# Side-chain replacements in a minibinder against a phage tail protein

The target is a phage tail protein from Eubacteriales, possibly a single domain of it.

Target sequence: MIETLEFIREQMEILEIPYEFMAWSSDVKYPYFVAEISEIEPTTEDGLEEKKIIITGFTRDNWMELIEVQEKIKKAFPSIGGKTAVLDDGSGIAVFYDTALPIPTGEAELKKIEIYLTIKLWKVE

Starting binder: RIITLDELEERVKNSKYSKAFKKAARILRNAFEGGVKEYGITPEDVETALKFLKQLKKIVLNQ

Predicted complex (target, then binder):
Amino acid sequence: MIETLEFIREQMEILEIPYEFMAWSSDVKYPYFVAEISEIEPTTEDGLEEKKIIITGFTRDNWMELIEVQEKIKKAFPSIGGKTAVLDDGSGIAVFYDTALPIPTGEAELKKIEIYLTIKLWKVE
Amino acid sequence: RIITLDELEERVKNSKYSKAFKKAARILRNAFEGGVKEYGITPEDVETALKFLKQLKKIVLNQ
Repeated sequence: MIETLEFIREQMEILEIPYEFMAWSSDVKYPYFVAEISEIEPTTEDGLEEKKIIITGFTRDNWMELIEVQEKIKKAFPSIGGKTAVLDDGSGIAVFYDTALPIPTGEAELKKIEIYLTIKLWKVE
Repeated sequence: RIITLDELEERVKNSKYSKAFKKAARILRNAFEGGVKEYGITPEDVETALKFLKQLKKIVLNQ
């Protein structure tokens, strides 16, 4: 779990995306992105786990700020092939772009996007 | 120190490990894309590939 989250955080840092896990902890500066795990599935086939992470982005400027980040994420984690790594505990991880949804807020100036990634994990015991 | 397969490939592309890396990486990528049932990859195949990649990662990071 912790190594999975650290992999994602490292990739976001490489992409220069303002990103925190669970909640933004500092003074709000737009745009910003926060992630949460939307689902934890039980082990499926012989140690393969599948999880979904939602990266939610916010801005009060234009939609292009969110779309540019969406495109960076999509390129970094291709839907086909994904981004694959070996974690420090020897587990294998792959991250795939799924989709993105613009979400209406209650404020005309606040723009929100949800970016969905699929995480596949092969744990070694 | 988390290393991606792309980074590891780049570091071993001119070494004696290049061919073995490509085989192990393909097994792992296929396991994630179609899984055991689509590609006929056994769980043992995946574990063997991961053990190799973990050791290769140690070799690369210690140089």

All structures and binding effects here are computed predictions, not measurements.

## The N-terminal loop and helices 2 and 3

The first design changes binder threonine 4 to isoleucine and lysine 57 to phenylalanine. Thr4, in the N-terminal loop, rests on target Phe7 and Lys83; Lys57, in helix 3, bonds to the target's Val86 backbone and Asp88 side chain. Predicted binding is about the same, so the starting binder remains the baseline. Neither new residue makes firm contact, but added packing by other binder residues on target Ala85 and Val86 may compensate.

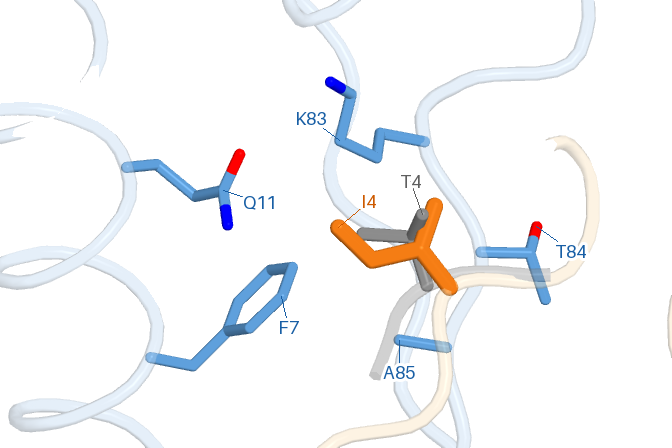
Threonine 4 (gray, old) to isoleucine (orange, new), with target Phe7, Lys83 and Thr84 in blue. Only one of the repeated predictions is pictured each time, with dashes for its possible hydrogen bonds; the text counts only contacts that most of the models share.

The next design changes phenylalanine 32 to leucine and glutamate 47 to asparagine. Phe32, in helix 2, lies against the target's strands, including Gly92 to Ala94 and Lys120 to Trp122; Glu47, in helix 3, grazes Trp122. This design is predicted to bind better and becomes the baseline. Leu32 keeps the core of that packing, and Asn47 hydrogen-bonds to Trp122. Either could explain the gain.

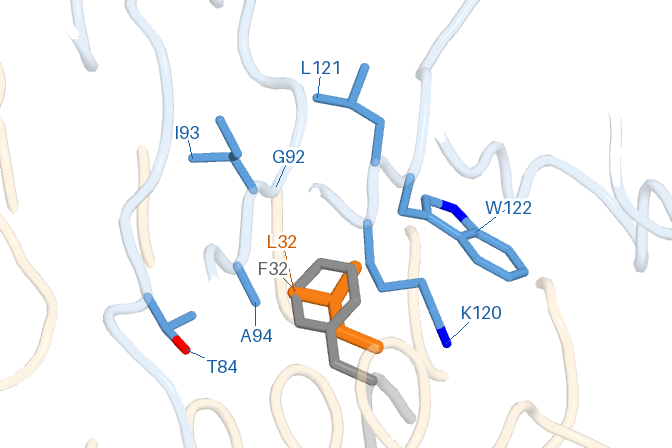
Phenylalanine 32 to leucine, with target Ile93, Ala94, Lys120 and Trp122.

Isoleucine 2 to lysine is paired with valine 36 to histidine. Both sit in loops, Ile2 against target Phe7, Glu10 and Leu87, and Val36 against target Trp122. The pair is predicted to be tolerated but is not retained. Lys2 adds salt bridges to target Glu3 and Asp88, and His36 a hydrogen bond to target Asp46; the cost of shedding water may offset these.

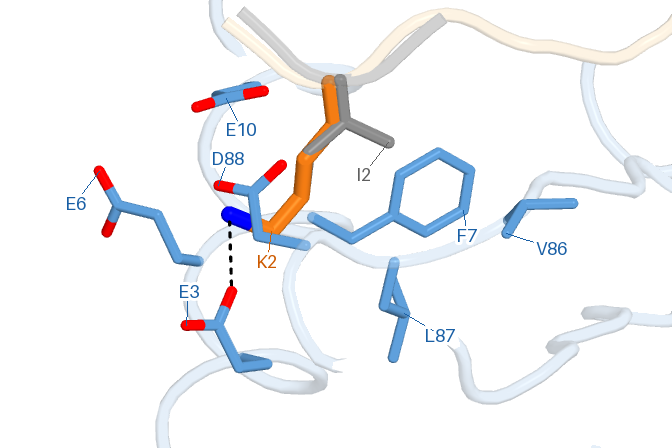
Isoleucine 2 to lysine, with target Glu3, Phe7, Glu10 and Asp88.

Proline 43 to serine alters a helix 3 residue touching target Asp46 and Trp122. Predicted binding hardly moves, and the baseline stands. Serine keeps both contacts and hydrogen-bonds to Asp46, apparently for little net gain.

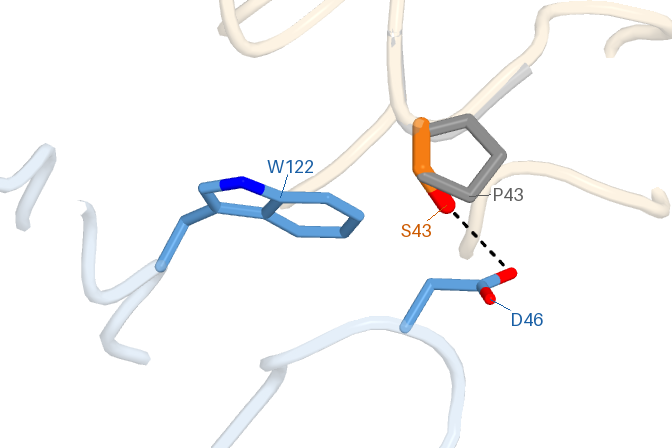
Proline 43 to serine, with target Asp46 and Trp122.

## Helix 2 and the target's strands

Glutamate 33 to arginine reverses a charge lying against target Phe96. By the model, binding is about as likely as before, and glutamate stays. Arginine only brushes target Gly81, Phe96 and Lys120, suggesting that the lost packing matters little in this baseline.

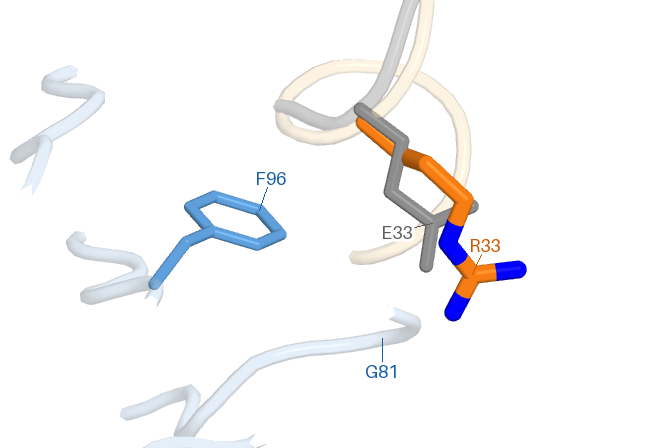
Glutamate 33 to arginine, with target Gly81 and Phe96.

Alanine 24 to serine affects a helix 2 position with no lasting target contact. The replacement is predicted to be neutral and is set aside. Serine makes no lasting contact either, which probably explains this.

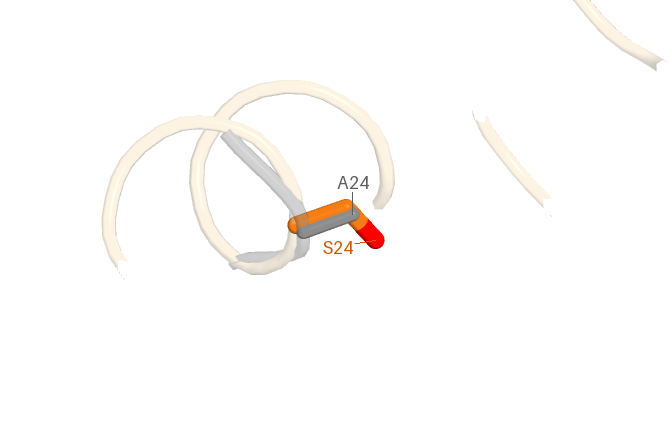
Alanine 24 to serine, with no target residue near enough to draw.

Isoleucine 3 to glutamine accompanies leucine 32 to alanine. Ile3, in the loop, skims target Ala85 and Val86, whereas Leu32 sits firmly on the strands. The design is predicted to bind worse and is dropped. Gln3 gains hydrogen bonds, but binder Ile2 loses its packing, and Ala32 packs only against target Trp122. Lost nonpolar contact at either site may be responsible.

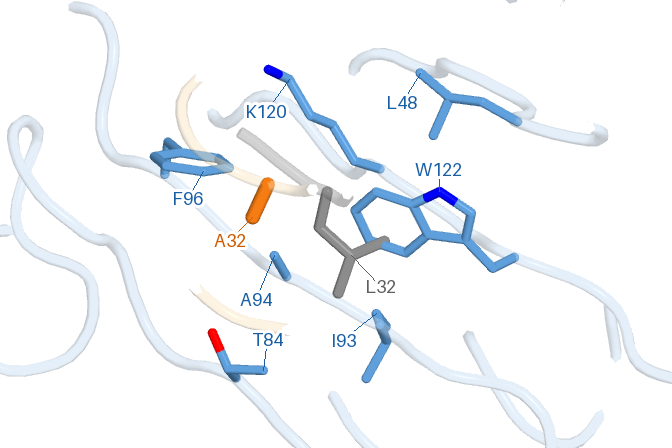
Leucine 32 to alanine, with target Ile93, Ala94, Lys120 and Trp122.

Another design combines leucine 5 to glutamine with leucine 32 to glutamate. Leu5, in helix 1, packs against target Thr84 and shares a backbone hydrogen bond with it; Leu32 covers the neighboring strands. Binding is far less likely, by the model, and both leucines stay. No reliable bound arrangement emerges. Burying a charge at position 32 is a plausible cause, though Gln5 may contribute.

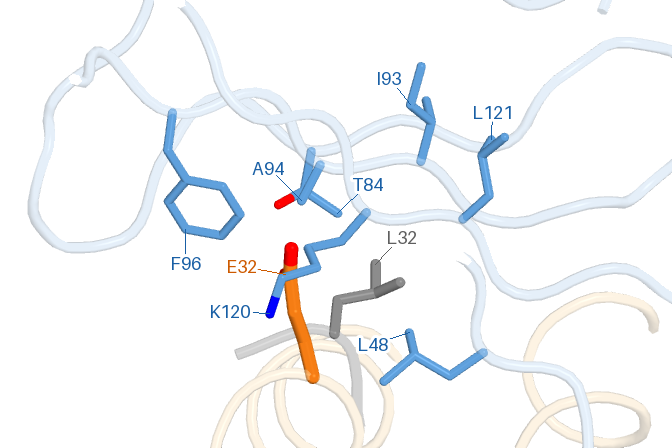
Leucine 32 to glutamate, overlaid on the baseline pose, with target Ile93, Ala94 and Lys120.

Leucine 28 to aspartate changes a helix 2 residue resting on target Thr84. This is predicted to be severely damaging and is rejected. The model cannot place the binder with confidence, perhaps because a short, charged side chain is costly to bury here.

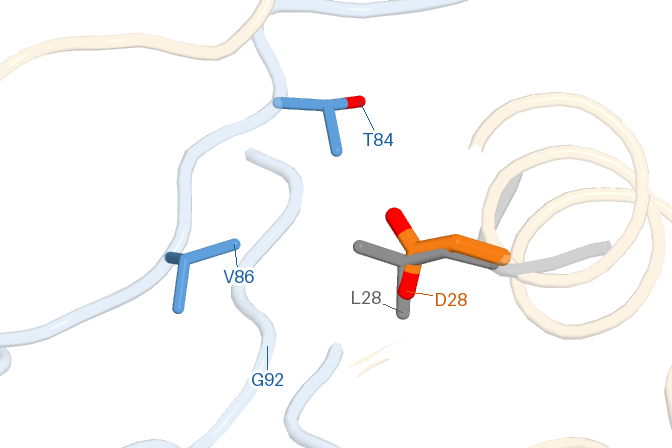
Leucine 28 to aspartate, overlaid on the baseline pose, with target Thr84, Val86 and Gly92.

Leucine 28 to methionine alters the same contact with target Thr84. It is predicted to be tolerated, leaving the baseline unchanged. Methionine packs instead against target Ala85, Val86 and Gly92, so hydrophobic character seems to matter more than exact shape.

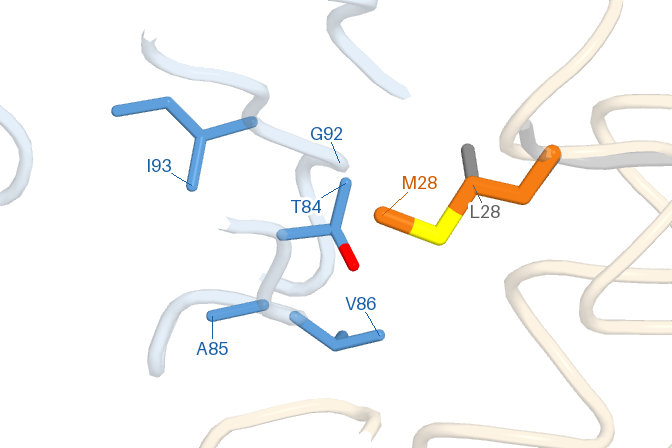
Leucine 28 to methionine, with target Thr84, Ala85, Val86 and Gly92.

Isoleucine 3 to methionine comes with glycine 34 to phenylalanine. Ile3 lightly touches target Ala85 and Val86, and Gly34, in helix 2, has no persistent target contact. The pair is predicted to be advantageous and enters the baseline. Neither residue gains contacts, although binder Glu33 now hydrogen-bonds to the target's Gly81 backbone. Replacing glycine may steady the helix, but the contacts do not settle the cause.

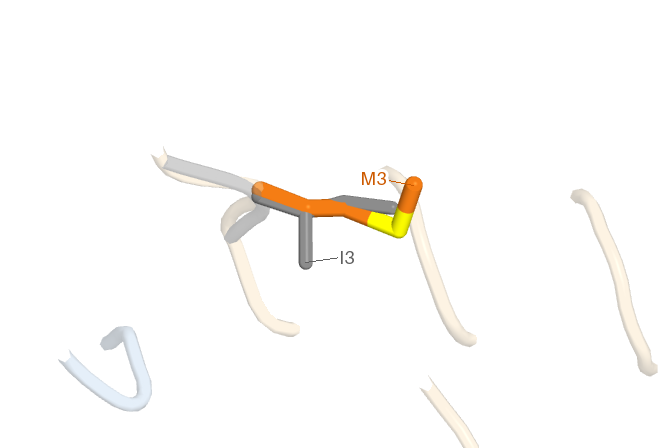
Isoleucine 3 to methionine, with no target residue near enough to draw.

## Helix 3, the loops and the surroundings of Trp122

Lysine 54 to tyrosine changes a helix 3 residue that just reaches target Asp88, Asp89 and Gly90. The design is predicted to bind far worse and is discarded. No dependable complex is modeled. The slight contacts do not explain so large an effect; lost attraction to the aspartates, or the ring's bulk, might.

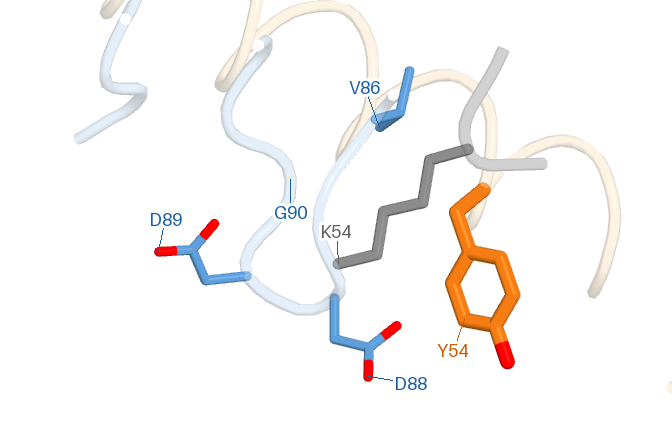
Lysine 54 to tyrosine, overlaid on the baseline pose, with target Asp88, Asp89 and Gly90.

Asparagine 47 to glutamate is combined with lysine 57 to alanine. Asn47 bonds to target Trp122, and Lys57 to target Val86 and Asp88. The model makes binding much less likely, and the baseline holds. The binder's placement becomes uncertain, possibly because helix 3 loses both polar anchors. However, the first design has Glu47 and lacks Lys57 without penalty, so context probably matters.

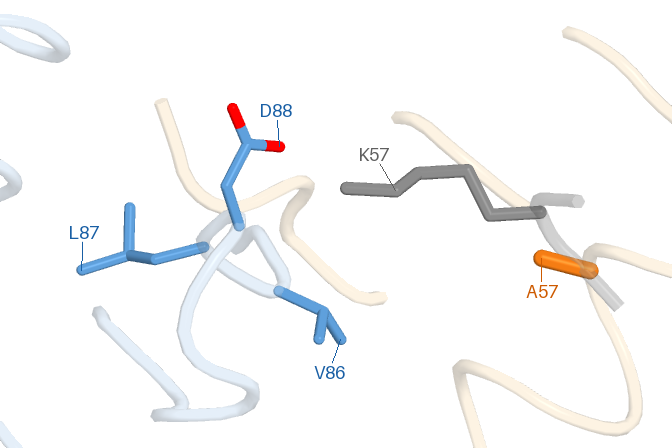
Lysine 57 to alanine, overlaid on the baseline pose, with target Val86, Leu87 and Asp88.

Next come isoleucine 2 to arginine and glutamate 33 to leucine. Ile2 contacts target Phe7, Glu10 and Leu87; Glu33 contacts target Gly81 and Phe96. Together they are predicted to be strongly damaging, and neither is kept. Arg2 forms salt bridges to target Glu3, Glu10 and Asp88 but leaves Leu87. Leu33 cannot make the Gly81 bond, and binder Leu32 loses contact with target Trp122. These losses may outweigh the new charge pairs.

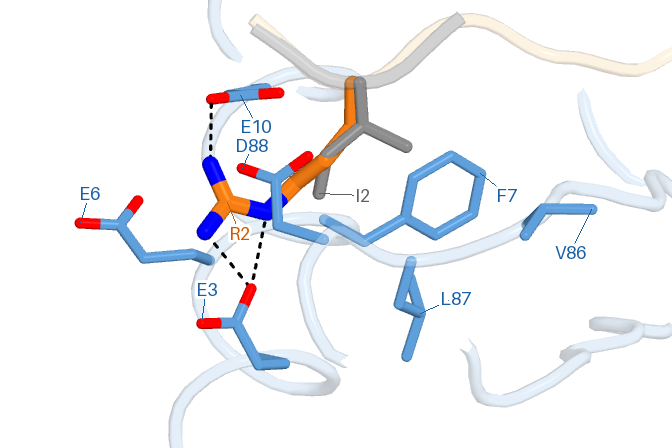
Isoleucine 2 to arginine, with target Glu3, Glu10, Leu87 and Asp88.

Proline 43 to serine recurs on the present baseline, where proline touches target Trp122. Predicted binding is again essentially unchanged, and proline stays. Serine preserves that contact, which may be sufficient.

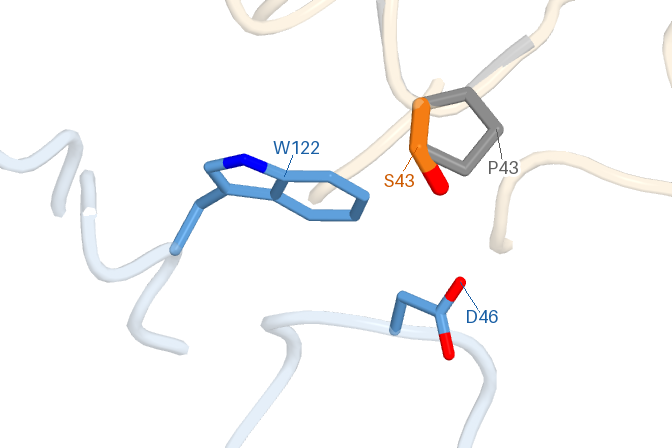
Proline 43 to serine, with target Asp46 and Trp122.

Asparagine 47 to tyrosine replaces the hydrogen-bonding partner of target Trp122. Far worse binding is predicted, so asparagine remains. The model finds no convincing binding mode; the larger ring probably cannot reproduce the bond and may crowd the site.

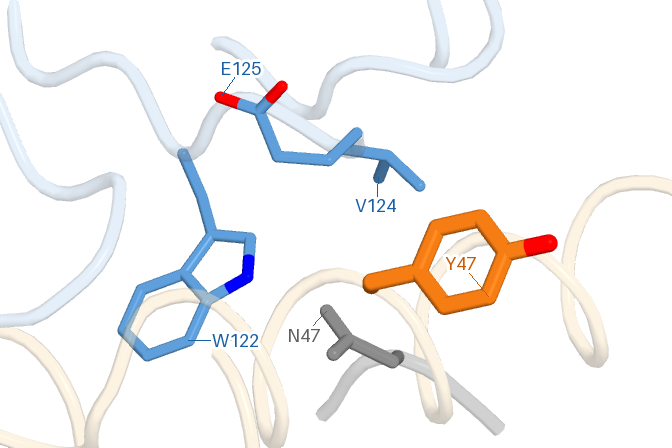
Asparagine 47 to tyrosine, overlaid on the baseline pose, with target Trp122, Val124 and Glu125.

Proline 43 to methionine lengthens another side chain touching target Trp122. The design is predicted to bind about as well and is not adopted. Methionine also reaches target Glu45 and Asp46, but contact with this acidic loop seems to add little.

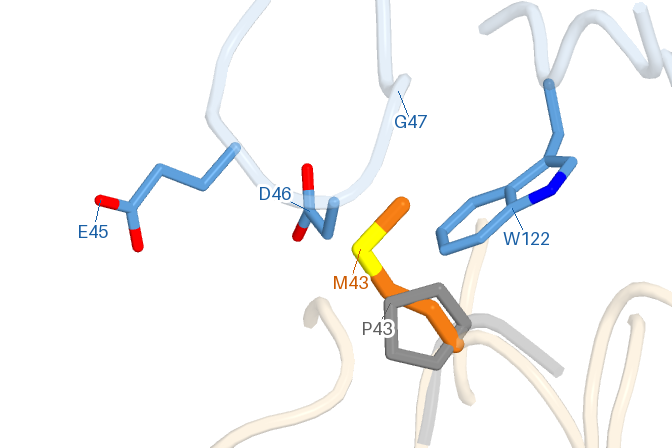
Proline 43 to methionine, with target Glu45, Asp46 and Trp122.

Valine 36 to proline alters the loop between helices 2 and 3, where valine touches target Glu45 and Trp122. This design is more likely to bind, by the model, and becomes the baseline. Proline touches only Trp122, so added contact is not the explanation; it may stiffen the loop in a suitable shape.

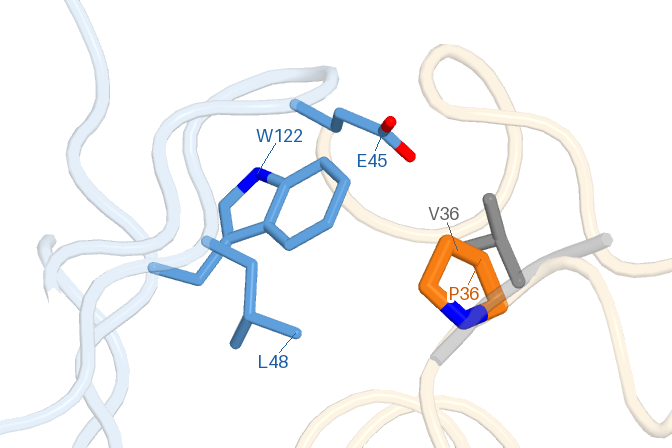
Valine 36 to proline, with target Glu45, Leu48 and Trp122.

Arginine 1 to serine is paired with glutamate 33 to arginine. The terminal Arg1 grazes target Glu10 and Ile14, while Glu33 bonds to target Gly81 and lies against Phe96. The pair is predicted to bind worse and is not retained. Ser1 makes little contact, and Arg33 keeps Phe96 but bonds to the target's Ile80 backbone instead. Loss of the Gly81 bond may matter, since the earlier baseline that tolerates Arg33 lacks it, but Ser1 could also contribute.

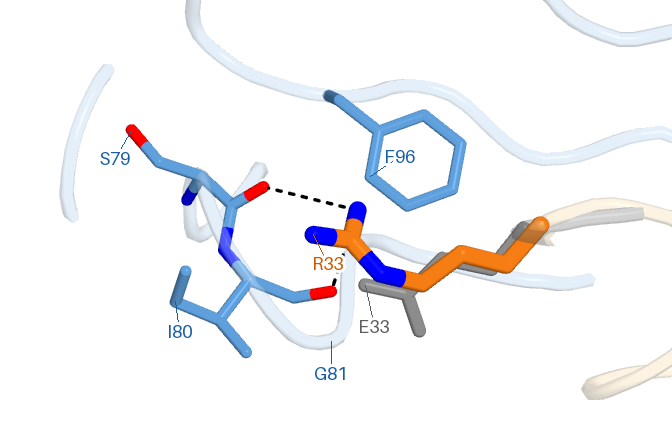
Glutamate 33 to arginine, with target Ile80, Gly81 and Phe96.

## The whole interface

The best design carries Met3, Leu32, Phe34, Pro36 and Asn47. It is predicted to bind far better than the starting binder, with a confidently modeled interface.

Final binder: RIMTLDELEERVKNSKYSKAFKKAARILRNALEFGPKEYGITPEDVNTALKFLKQLKKIVLNQ

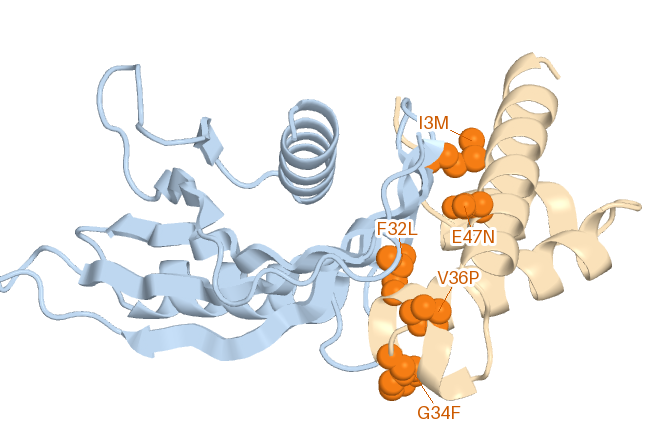
The final complex, with the target pale blue, the binder pale orange and side chains that differ from the start as orange spheres.

The predictions favor a hydrophobic binder face against the target's strands: leucine at 32, leucine or methionine at 28, and Leu5 on target Thr84. Binder Ile2 covers target Phe7 and Leu87. Binder Val46, Leu50 and Leu53, none of them varied, complete the packing around target Trp122 and Val86.

Around this face, the predictions favor binder Asn47 bonding to target Trp122, Glu33 bonding to the target's Gly81 backbone, and lysines at 54 and 57 near the target's Asp88 loop. Proline at 36 and the Met3 and Phe34 pair are also favored, possibly through binder conformation, while position 43 is permissive.

The predictions argue against acidic residues at 28 and, on evidence from paired replacements, acidic or very small ones at 32. They also disfavor tyrosine at 47 or 54 and the joint loss of Asn47 and Lys57. Designs with extra salt bridges from the N-terminal loop show no predicted gain.